Mutating a nanobody against a Pseudoalteromonas antitoxin domain

The target was the antitoxin Xre/MbcA/ParS toxin-binding domain-containing protein from Pseudoalteromonas, or possibly one domain of it.

Target sequence: MKSSGVYAFASLMGWDMATVANALGTTSATLSRCKSKSLSSQTSEHAIEVARLSMVGINYFGNIENWNAWLNTAHIQFNSRAPRLVLNSIRGRELIKNVIKQLQYGFTA

Starting nanobody (the binder), numbered sequentially along the chain: QVQLVESGGGSVQAGGSLRLSCAASGSSSSKYWRAWFRQAPGKGREGVAVIIGKTKYADAVKGRFTISQDNAKNTLYLQMNSLKPEDTAMYYCAALHPGDLQYLPSRPEEYQYWGQGTQVTVSS

Computed backbone of the complex, before any changes:
């Protein structure tokens, strides 16, 4: 994946580069050095998974603004941390996905 | 600040219908999800219906009640058909910011703003 795809995603989501770098498990400096170049295989896989998760979140919360608000707010199910802070791990993304599934089953789960 | 005002309650015989309205006002009111709750005498508030992307209903009202909203009027509706005596309760409109959702949108503890309620009484 080209680093330009990460910049486009960050712009779409309204994320600053520190936020997107953290979500991908890398640094702003690393992303800056890769400008217009290909990302590592690991960083590319993280970017795809964060994008997939964001599509799930946007679909549930209705728009990007609501998804961002939820990601940036401390939640009990995330040990009183914002879900954004766990985007860089497989287990963290699975936790977010599972929480959204619970929310989808509200009255009837 | 969000203000919620319910209307449309009243008395009706079993099998009848009522339509409740919840008008929302205040700056930023469009950012909030809204839901219907009810409280029978001596009982806690229970979730009835929510509209969060998709509509969801408590099992007791599924198929009989329909939640909807008017995009232009910032107004939430609850169409209640085939009413039963056990539907007798004070009905409340409530508002929740999506970012503050912790567990389930059916839980009254999730909601920051509440209307004063409208009474629905269903006689045998």
């Amino acid at each position: 994946m080209k680093s330009s795809g990460v910049y486009a995603f960050a712009s779409l989501m309204g994320w600053d580069m520190a936020t997107v770098a953290n979500a991908l498990g890398t640094t702003s400096a690393t992303l800056s050095r890769c400008k217009s170049k290909s990302l590592s295989s690991q960083t590319s896989e993280h970017a795809i998974e964060v994008a997939r998760l964001s599509m799930v979140g946007i679909n549930y919360f209705g728009n990007i603004e609501n998804w961002n608000a939820w990601l940036n707010t401390a939640h009990i199910q995330f040990n009183s941390r914002a879900p954004r802070l766990v985007l860089n791990s497989i287990r963290g993304r699975e936790l977010i996905k599972n929480v959204i599934k619970q929310l989808q089953y509200g009255f009837t789960a | 600040q969000v203000q919620l005002v319910e209307s449309g309650g009243g008395s009706v015989q079993a099998g009848g219908s009522l339509r409740l309205s919840c008008a929302a006002s205040g700056s930023s009111s469009s950012k909030y999800w809204r839901a219907w709750f009810r409280q029978a005498p001596g009982k806690g508030r229970e979730g009835v219906a929510v509209i969060i992307g998709k509509t969801k209903y408590a099992d007791a009202v599924k198929g009989r009640f329909t939640i909807s909203q008017d995009n232009a009027k910032n107004t939430l509706y609850l169409q209640m058909n085939s009413l039963k005596p056990e539907d007798t309760a004070m009905y409340y409109c409530a508002a929740l910011h999506p970012g503050d959702l912790q567990y389930l949108p059916s839980r009254p503890e999730e909601y920051q703003y509440w209307g004063q309620g409208t009474q629905v009484t269903v006689s045998s």

All structures and outcomes below were computed with a structural model, and although plausible, they have not been verified by experiment.

Trial 1. The binder mutation T55G, in CDR2, was predicted to be neutral. The threonine had made no steady contact with the target, and the glycine only grazed target A109. Nearby, binder K56 lost its hydrogen bond to the backbone of target Q104, and binder A58 no longer rested on target F107, with little apparent net cost. The starting sequence remained the best design so far.

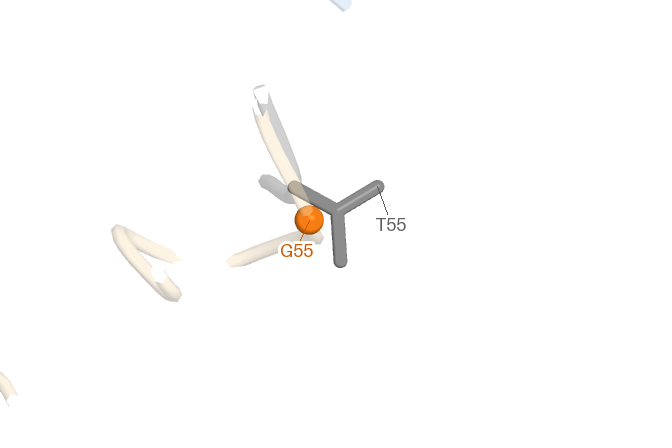
T55G, with the old binder laid onto the new pose and no target residue near enough to draw; close-ups show old side chains in gray, new ones in orange and target residues in blue. Here and below, any dashes link polar atoms that lie close in one sampled model; the discussion ignores those that don't recur across predictions.

Trial 2. With G99S in CDR3, the nanobody was predicted to bind more weakly. The glycine had lain in light contact with target A69, W70, T73 and H75, and the serine variant could not be placed reliably on the target. There may have been too little room for even a small side chain, or the loop may have needed a backbone conformation that glycine adopts most easily. The glycine was kept.

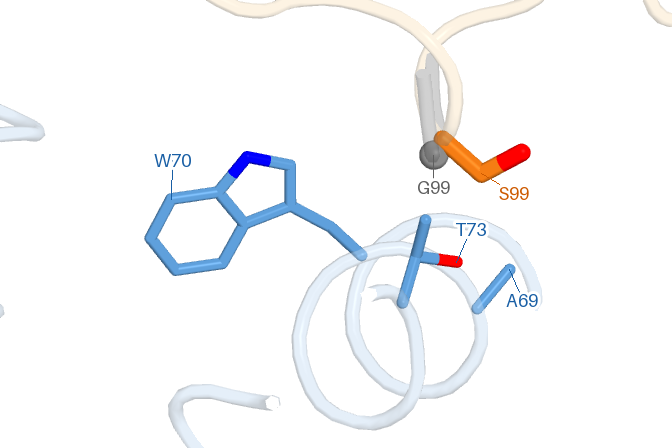
G99S beside target A69, W70 and T73.

Trial 3. Combining I52W in CDR2 with G99T was predicted to be strongly deleterious. Binder I52 had packed against target Y60, and the variant had no dependable bound structure. Tryptophan may have been too bulky beside that ring, and the branched threonine may have crowded the surface around target W70. The two effects could not be separated, and both mutations were discarded.

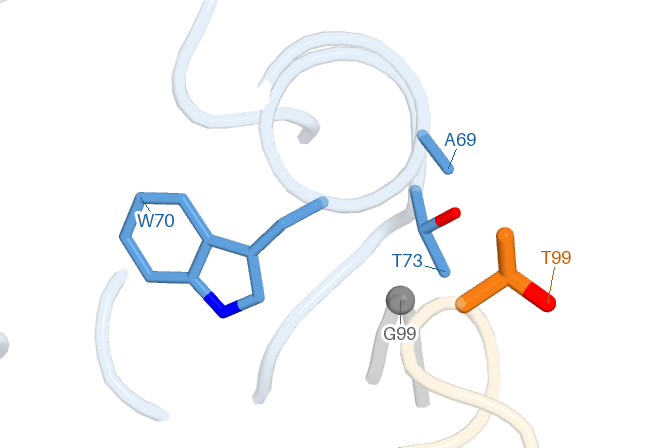
G99T near target A69, W70 and T73.

Trial 4. The CDR3 double mutant Q102T, P105S was predicted to bind much more weakly and was dropped. Binder Q102 had lain against target H75 and formed hydrogen bonds to that residue and to the backbones of target A74 and I76, while its own backbone bonded to target Q77. Binder P105 had only brushed target Y60 and L103. The variant's position on the target was uncertain. Threonine was probably too short to reproduce the glutamine's bonds, although losing the proline could also have loosened the loop.

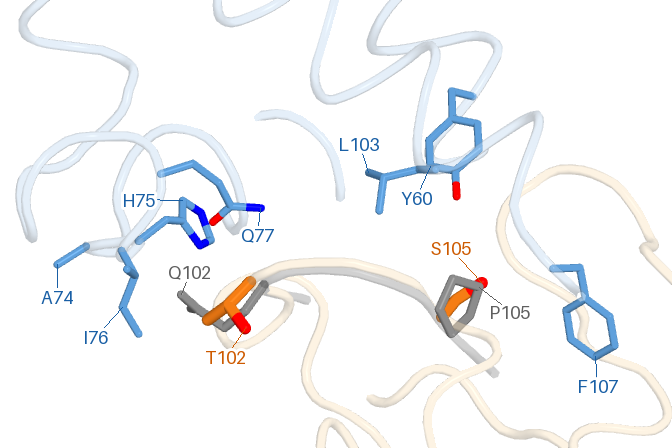
Q102T and P105S among target Y60, A74, H75, I76, Q77, L103 and F107.

Trial 5. Weaker binding was predicted for V50M in CDR2 together with Y103G in CDR3. Binder V50 had packed against target F107, and binder Y103 against target I76 and Q77. No reliable complex emerged for the variant. Glycine removed the whole aromatic ring and methionine put a longer chain beside target F107, so either could have disturbed the fit. Neither was retained.

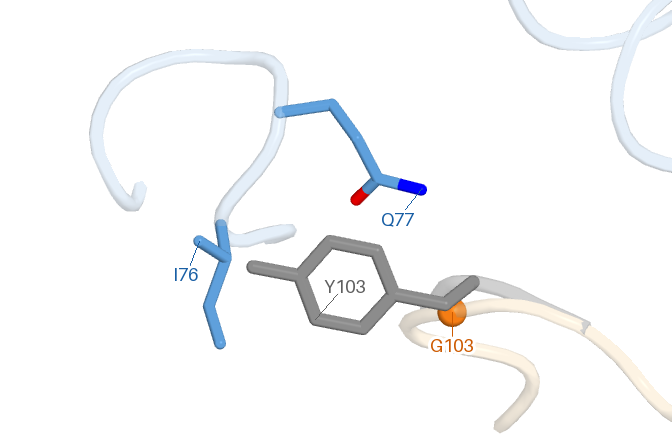
Y103G with target I76 and Q77.

Trial 6. On its own, binder Y103W was predicted to be deleterious. Tryptophan preserved the aromatic character of the side chain that had covered target I76 and Q77, yet the model could not settle on a binding mode. This suggested that size or shape mattered too, with the fused rings fitting less well than a single ring. The best design so far was unchanged.

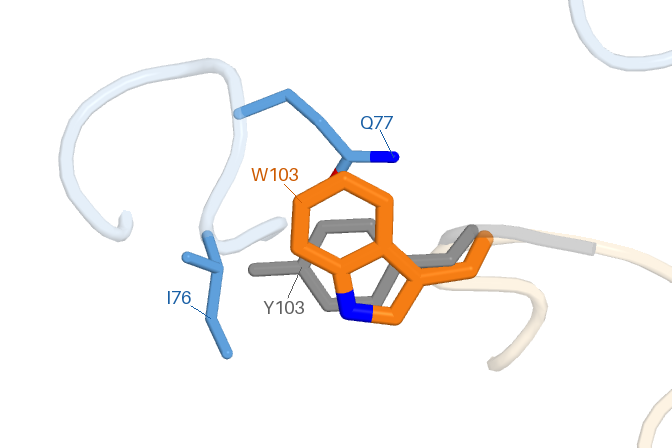
Y103W with target I76 and Q77.

Trial 7. A nanobody carrying L101K and Y103F, both in CDR3, was predicted to bind far more weakly. Binder L101 had packed against target Y60 and L103, with its backbone hydrogen-bonded to target W70 and H75. The variant gave no trustworthy pose. Placing a charged lysine in this hydrophobic setting seemed a likelier problem than removing the hydroxyl from binder Y103, but the trial did not test them separately. The pair was rejected.

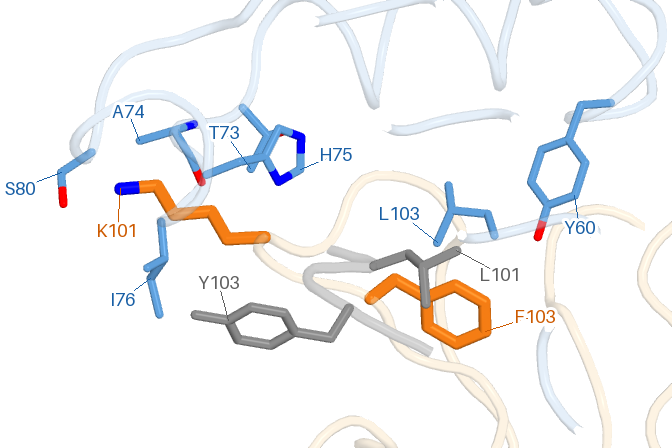
Y103F and L101K laid onto the earlier design's pose, with target Y60, T73, A74, H75, I76, S80 and L103.

Trial 8. The conservative CDR3 mutation L96I was predicted to be deleterious and was not kept. Neither leucine nor isoleucine touched the target steadily, and the only contact change was new packing of binder P105 on target G106. The contacts therefore did not explain the result. Branching closer to the backbone may have altered how the loop was supported.

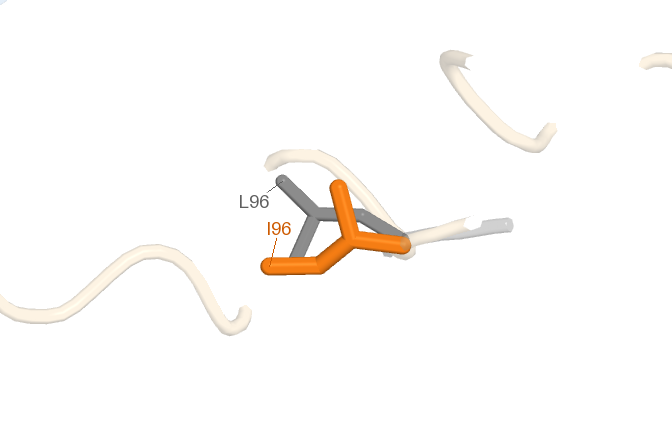
L96I, with no target residue close enough to be drawn.

Trial 9. K31N, in CDR1, gave a nanobody predicted to bind more weakly. The lysine had just reached target E65, whereas the shorter, uncharged asparagine made no steady contact. Opposite charges attract even without close packing, so the lysine may have contributed more than its slight contact implied. It stayed in place.

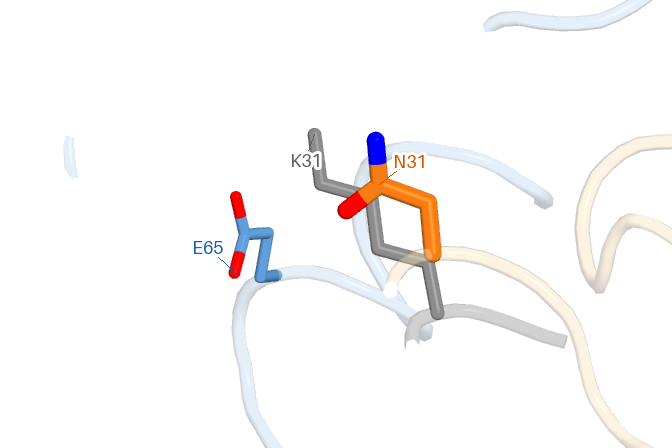
K31N and target E65.

Trial 10. Binder G99F was predicted to be highly deleterious. A large ring replaced the glycine that had skimmed target A69, W70, T73 and H75, and no convincing complex was obtained. Together with the serine result, this suggested that the light contacts marked a close approach of the backbone, with no cavity waiting to be filled. The mutation was discarded.

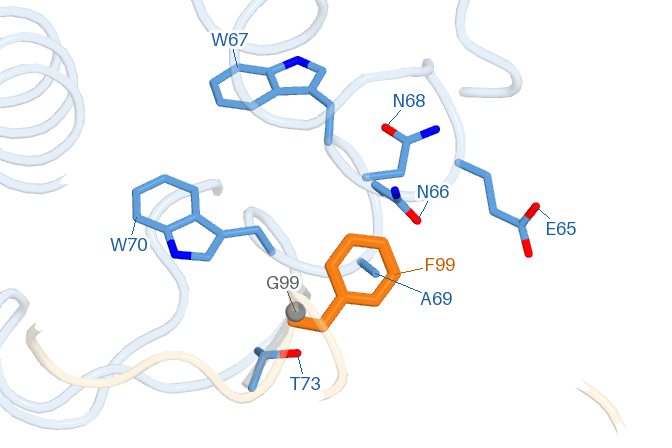
G99F laid onto the earlier design's pose, with target E65, N66, W67, N68, A69, W70 and T73.

Trial 11. The adjacent CDR2 mutations K56I and Y57L were predicted to weaken binding. Binder K56 had hydrogen-bonded to the backbones of target L103 and Q104 and packed against target Q104 and F107, while binder Y57 had touched target F107 only lightly. The variant could not be positioned with confidence. An isoleucine side chain cannot donate hydrogen bonds and lacks lysine's reach, but the loss of the tyrosine may have mattered as well. Both original residues were kept.

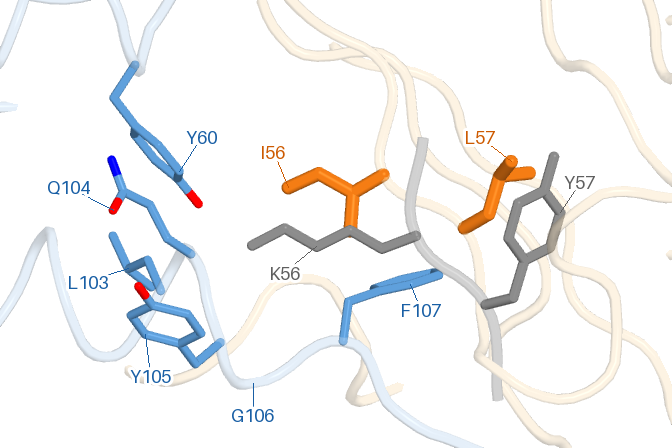
K56I and Y57L beside target Y60, L103, Q104, Y105, G106 and F107.

Trial 12. For binder G99L, the prediction was much weaker binding. Leucine is more flexible than phenylalanine, but it likewise left no dependable pose where glycine had approached target A69, W70, T73 and H75. Its hydrophobicity apparently could not compensate for its bulk. The starting sequence was still the best design so far.

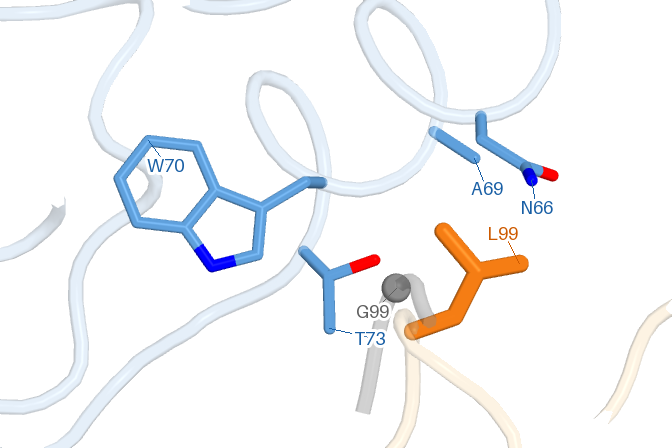
G99L near target N66, A69, W70 and T73.

Trial 13. With K56R and Y103F together, the nanobody was predicted to bind more tightly. The arginine gave up the lysine's hydrogen bonds to the target backbone and packed against target Y60, F107 and T108, as suits a flat guanidinium group that can lie against aromatic rings. Binder F103 covered target I76 and Q77 as the tyrosine had. New hydrogen bonds appeared at the target's C-terminal end: the backbone of binder Y57 paired with that of target T108, and framework residue K62 bonded to target T108 and the backbone of target A109. Meanwhile, binder W33 and L101 lost their packing on target Y60, and binder A58 left target F107. The new contacts clustered around CDR2, hinting at the arginine, though neither mutation was tested alone. Tolerance of phenylalanine here also pointed to L101K as the main liability in trial 7. This variant became the best design so far.

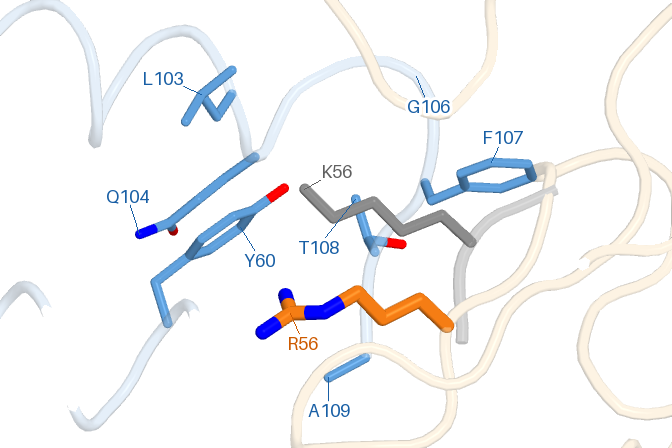
K56R among target Y60, L103, Q104, G106, F107, T108 and A109.

Trial 14. Adding D59I in CDR2 and G99V to that design was predicted to be strongly deleterious. Binder D59 had barely reached target T108, and the variant had no well-defined pose. A branched valine in place of the glycine near target W70 fitted the pattern of the other substitutions there, although removing the aspartate's charge could have added to the effect. Neither mutation was carried forward.

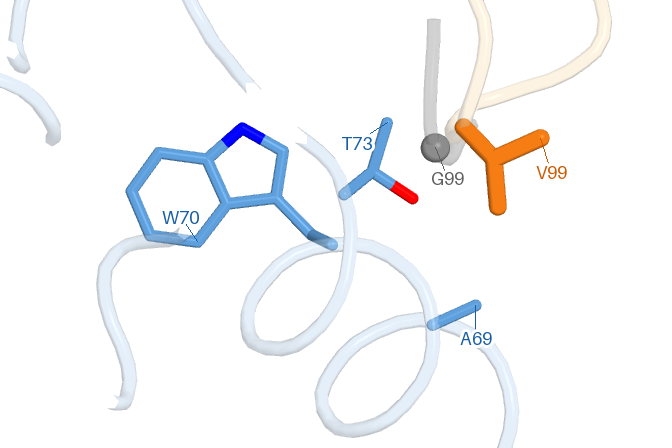
G99V near target A69, W70 and T73.

Trial 15. The binder mutant Y57D was predicted to bind much more weakly and was set aside. The tyrosine's hydrogen bond to target T108 ran from backbone to backbone, so aspartate could in principle have kept it, yet the complex became uncertain. The contacts alone did not account for this. The ring may have helped hold this stretch of CDR2 in position for the pairing.

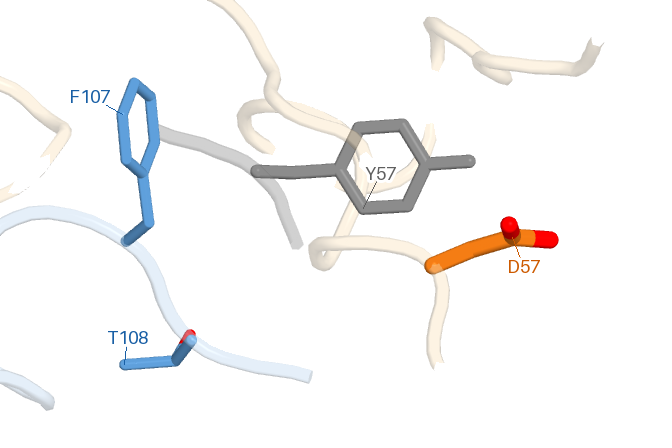
Y57D laid onto the earlier design's pose, with target F107 and T108.

Trial 16. Pairing T55G with L104P in CDR3 was predicted to be beneficial. Binder position 55 grazed target T108 and A109 both before and after, and the proline packed against target L103 and Y105 as the leucine had in the best design so far. The differences lay elsewhere. Binder S106 gained a hydrogen bond to the backbone of target Y105, and binder L101 returned to target Y60. In exchange, binder R56 no longer packed on target T108, and hydrogen bonds were lost from the backbone of binder L101 to target H75 and from binder Q102 to the backbone of target A74. Proline may have stiffened CDR3 in a suitable shape. T55G had been neutral alone, but in a different background, so its share remained uncertain. Both mutations joined the best design so far.

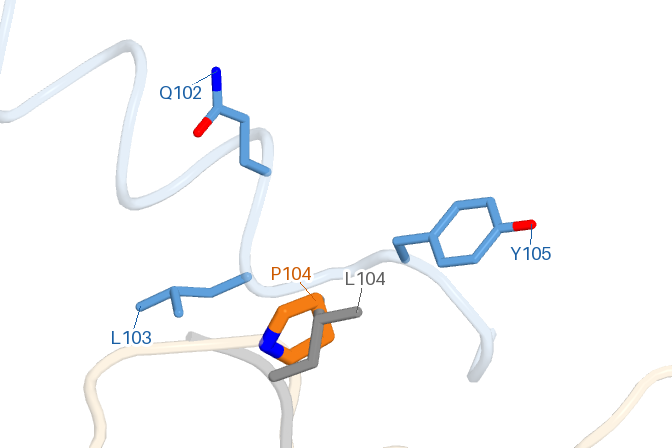
L104P with target Q102, L103 and Y105.

Trial 17. A large loss of binding was predicted for binder Y57I. As with aspartate, the backbone pairing with target T108 gave way to an unreliable pose. Since a charged and a hydrophobic replacement had fared alike, the tyrosine's shape, or its support of the loop, probably mattered more than polarity alone. It was retained.

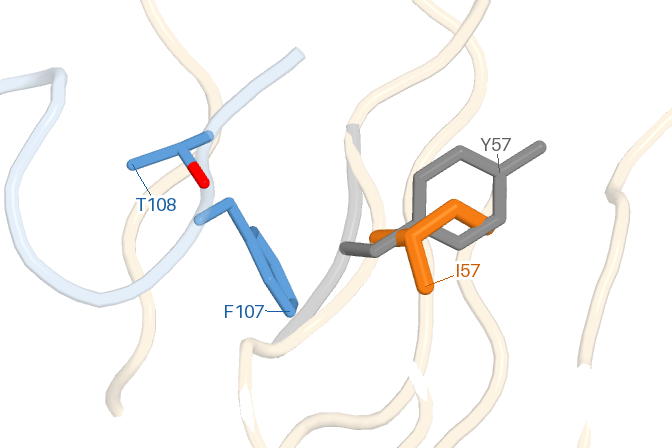
Y57I laid onto the earlier design's pose, with target F107 and T108.

Trial 18. The CDR1 mutation W33F yielded a nanobody predicted to bind more tightly. The tryptophan had packed against target F61, and the phenylalanine kept that contact while also meeting target N66. Binder I52 gained packing on target F61 and binder A58 regained target F107, although binder L101 again left target Y60. The smaller ring may have let the neighboring surfaces settle closer together while preserving the aromatic contact. The mutation was kept.

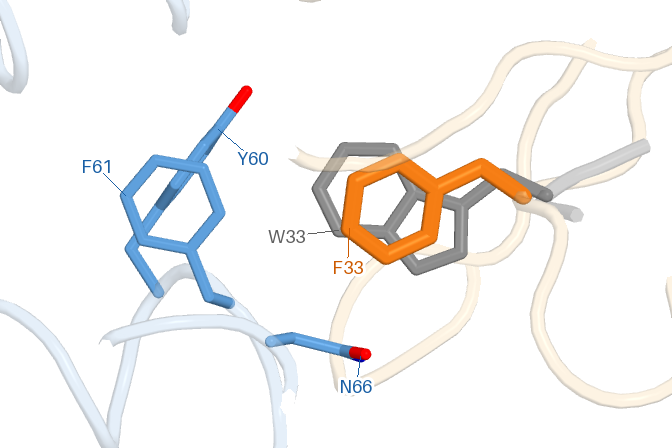
W33F beside target Y60, F61 and N66.

The best design overall came from trial 18 and carried W33F, T55G, K56R, Y103F and L104P. It was predicted to bind much more tightly than the starting nanobody, and its interface was modelled with confidence.

Final sequence: QVQLVESGGGSVQAGGSLRLSCAASGSSSSKYFRAWFRQAPGKGREGVAVIIGKGRYADAVKGRFTISQDNAKNTLYLQMNSLKPEDTAMYYCAALHPGDLQFPPSRPEEYQYWGQGTQVTVSS

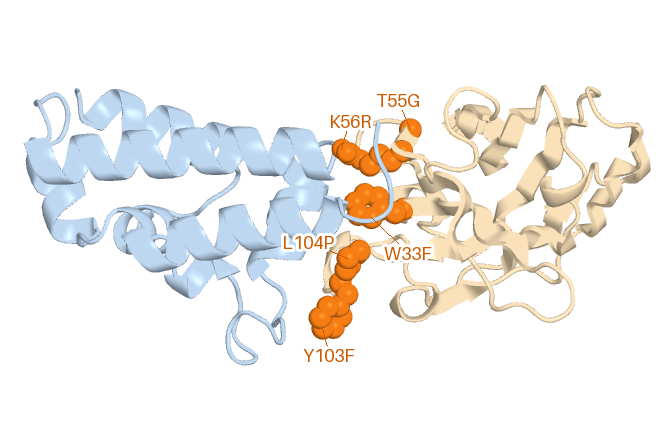
The whole final complex, with the target in pale blue, the binder in pale orange and the side chains that differ from the start as orange spheres.

Taken together, the predictions favored a binder that covered the target's aromatic residues with hydrophobic or flat side chains of the proper size. Phenylalanine at binder position 33 lay against target F61 and N66, with binder P98 also on N66 and binder I52 on target Y60 and F61. Binder R56 spanned target Y60 and F107, and the compact binder residues V50, A58 and S106 also met F107. At the target's C-terminal end, the favored design offered backbone pairing from a tyrosine at position 57, hydrogen bonds from K62 and packing from K54.

In CDR3, the predictions favored glycine at binder position 99, hydrophobic L101 against target L103, and the long polar Q102 along target H75 to Q77. A single aromatic ring at binder position 103 suited target I76, and proline at 104 suited target L103 and Y105, although several of these preferences rested on paired mutations. The predictions argued against every side chain tried at binder position 99, tryptophan at 103, replacement of Y57, loss of the lysine at 31 and isoleucine at 96. Less certainly, they also disfavored a charge at 101 and a shorter side chain at 102.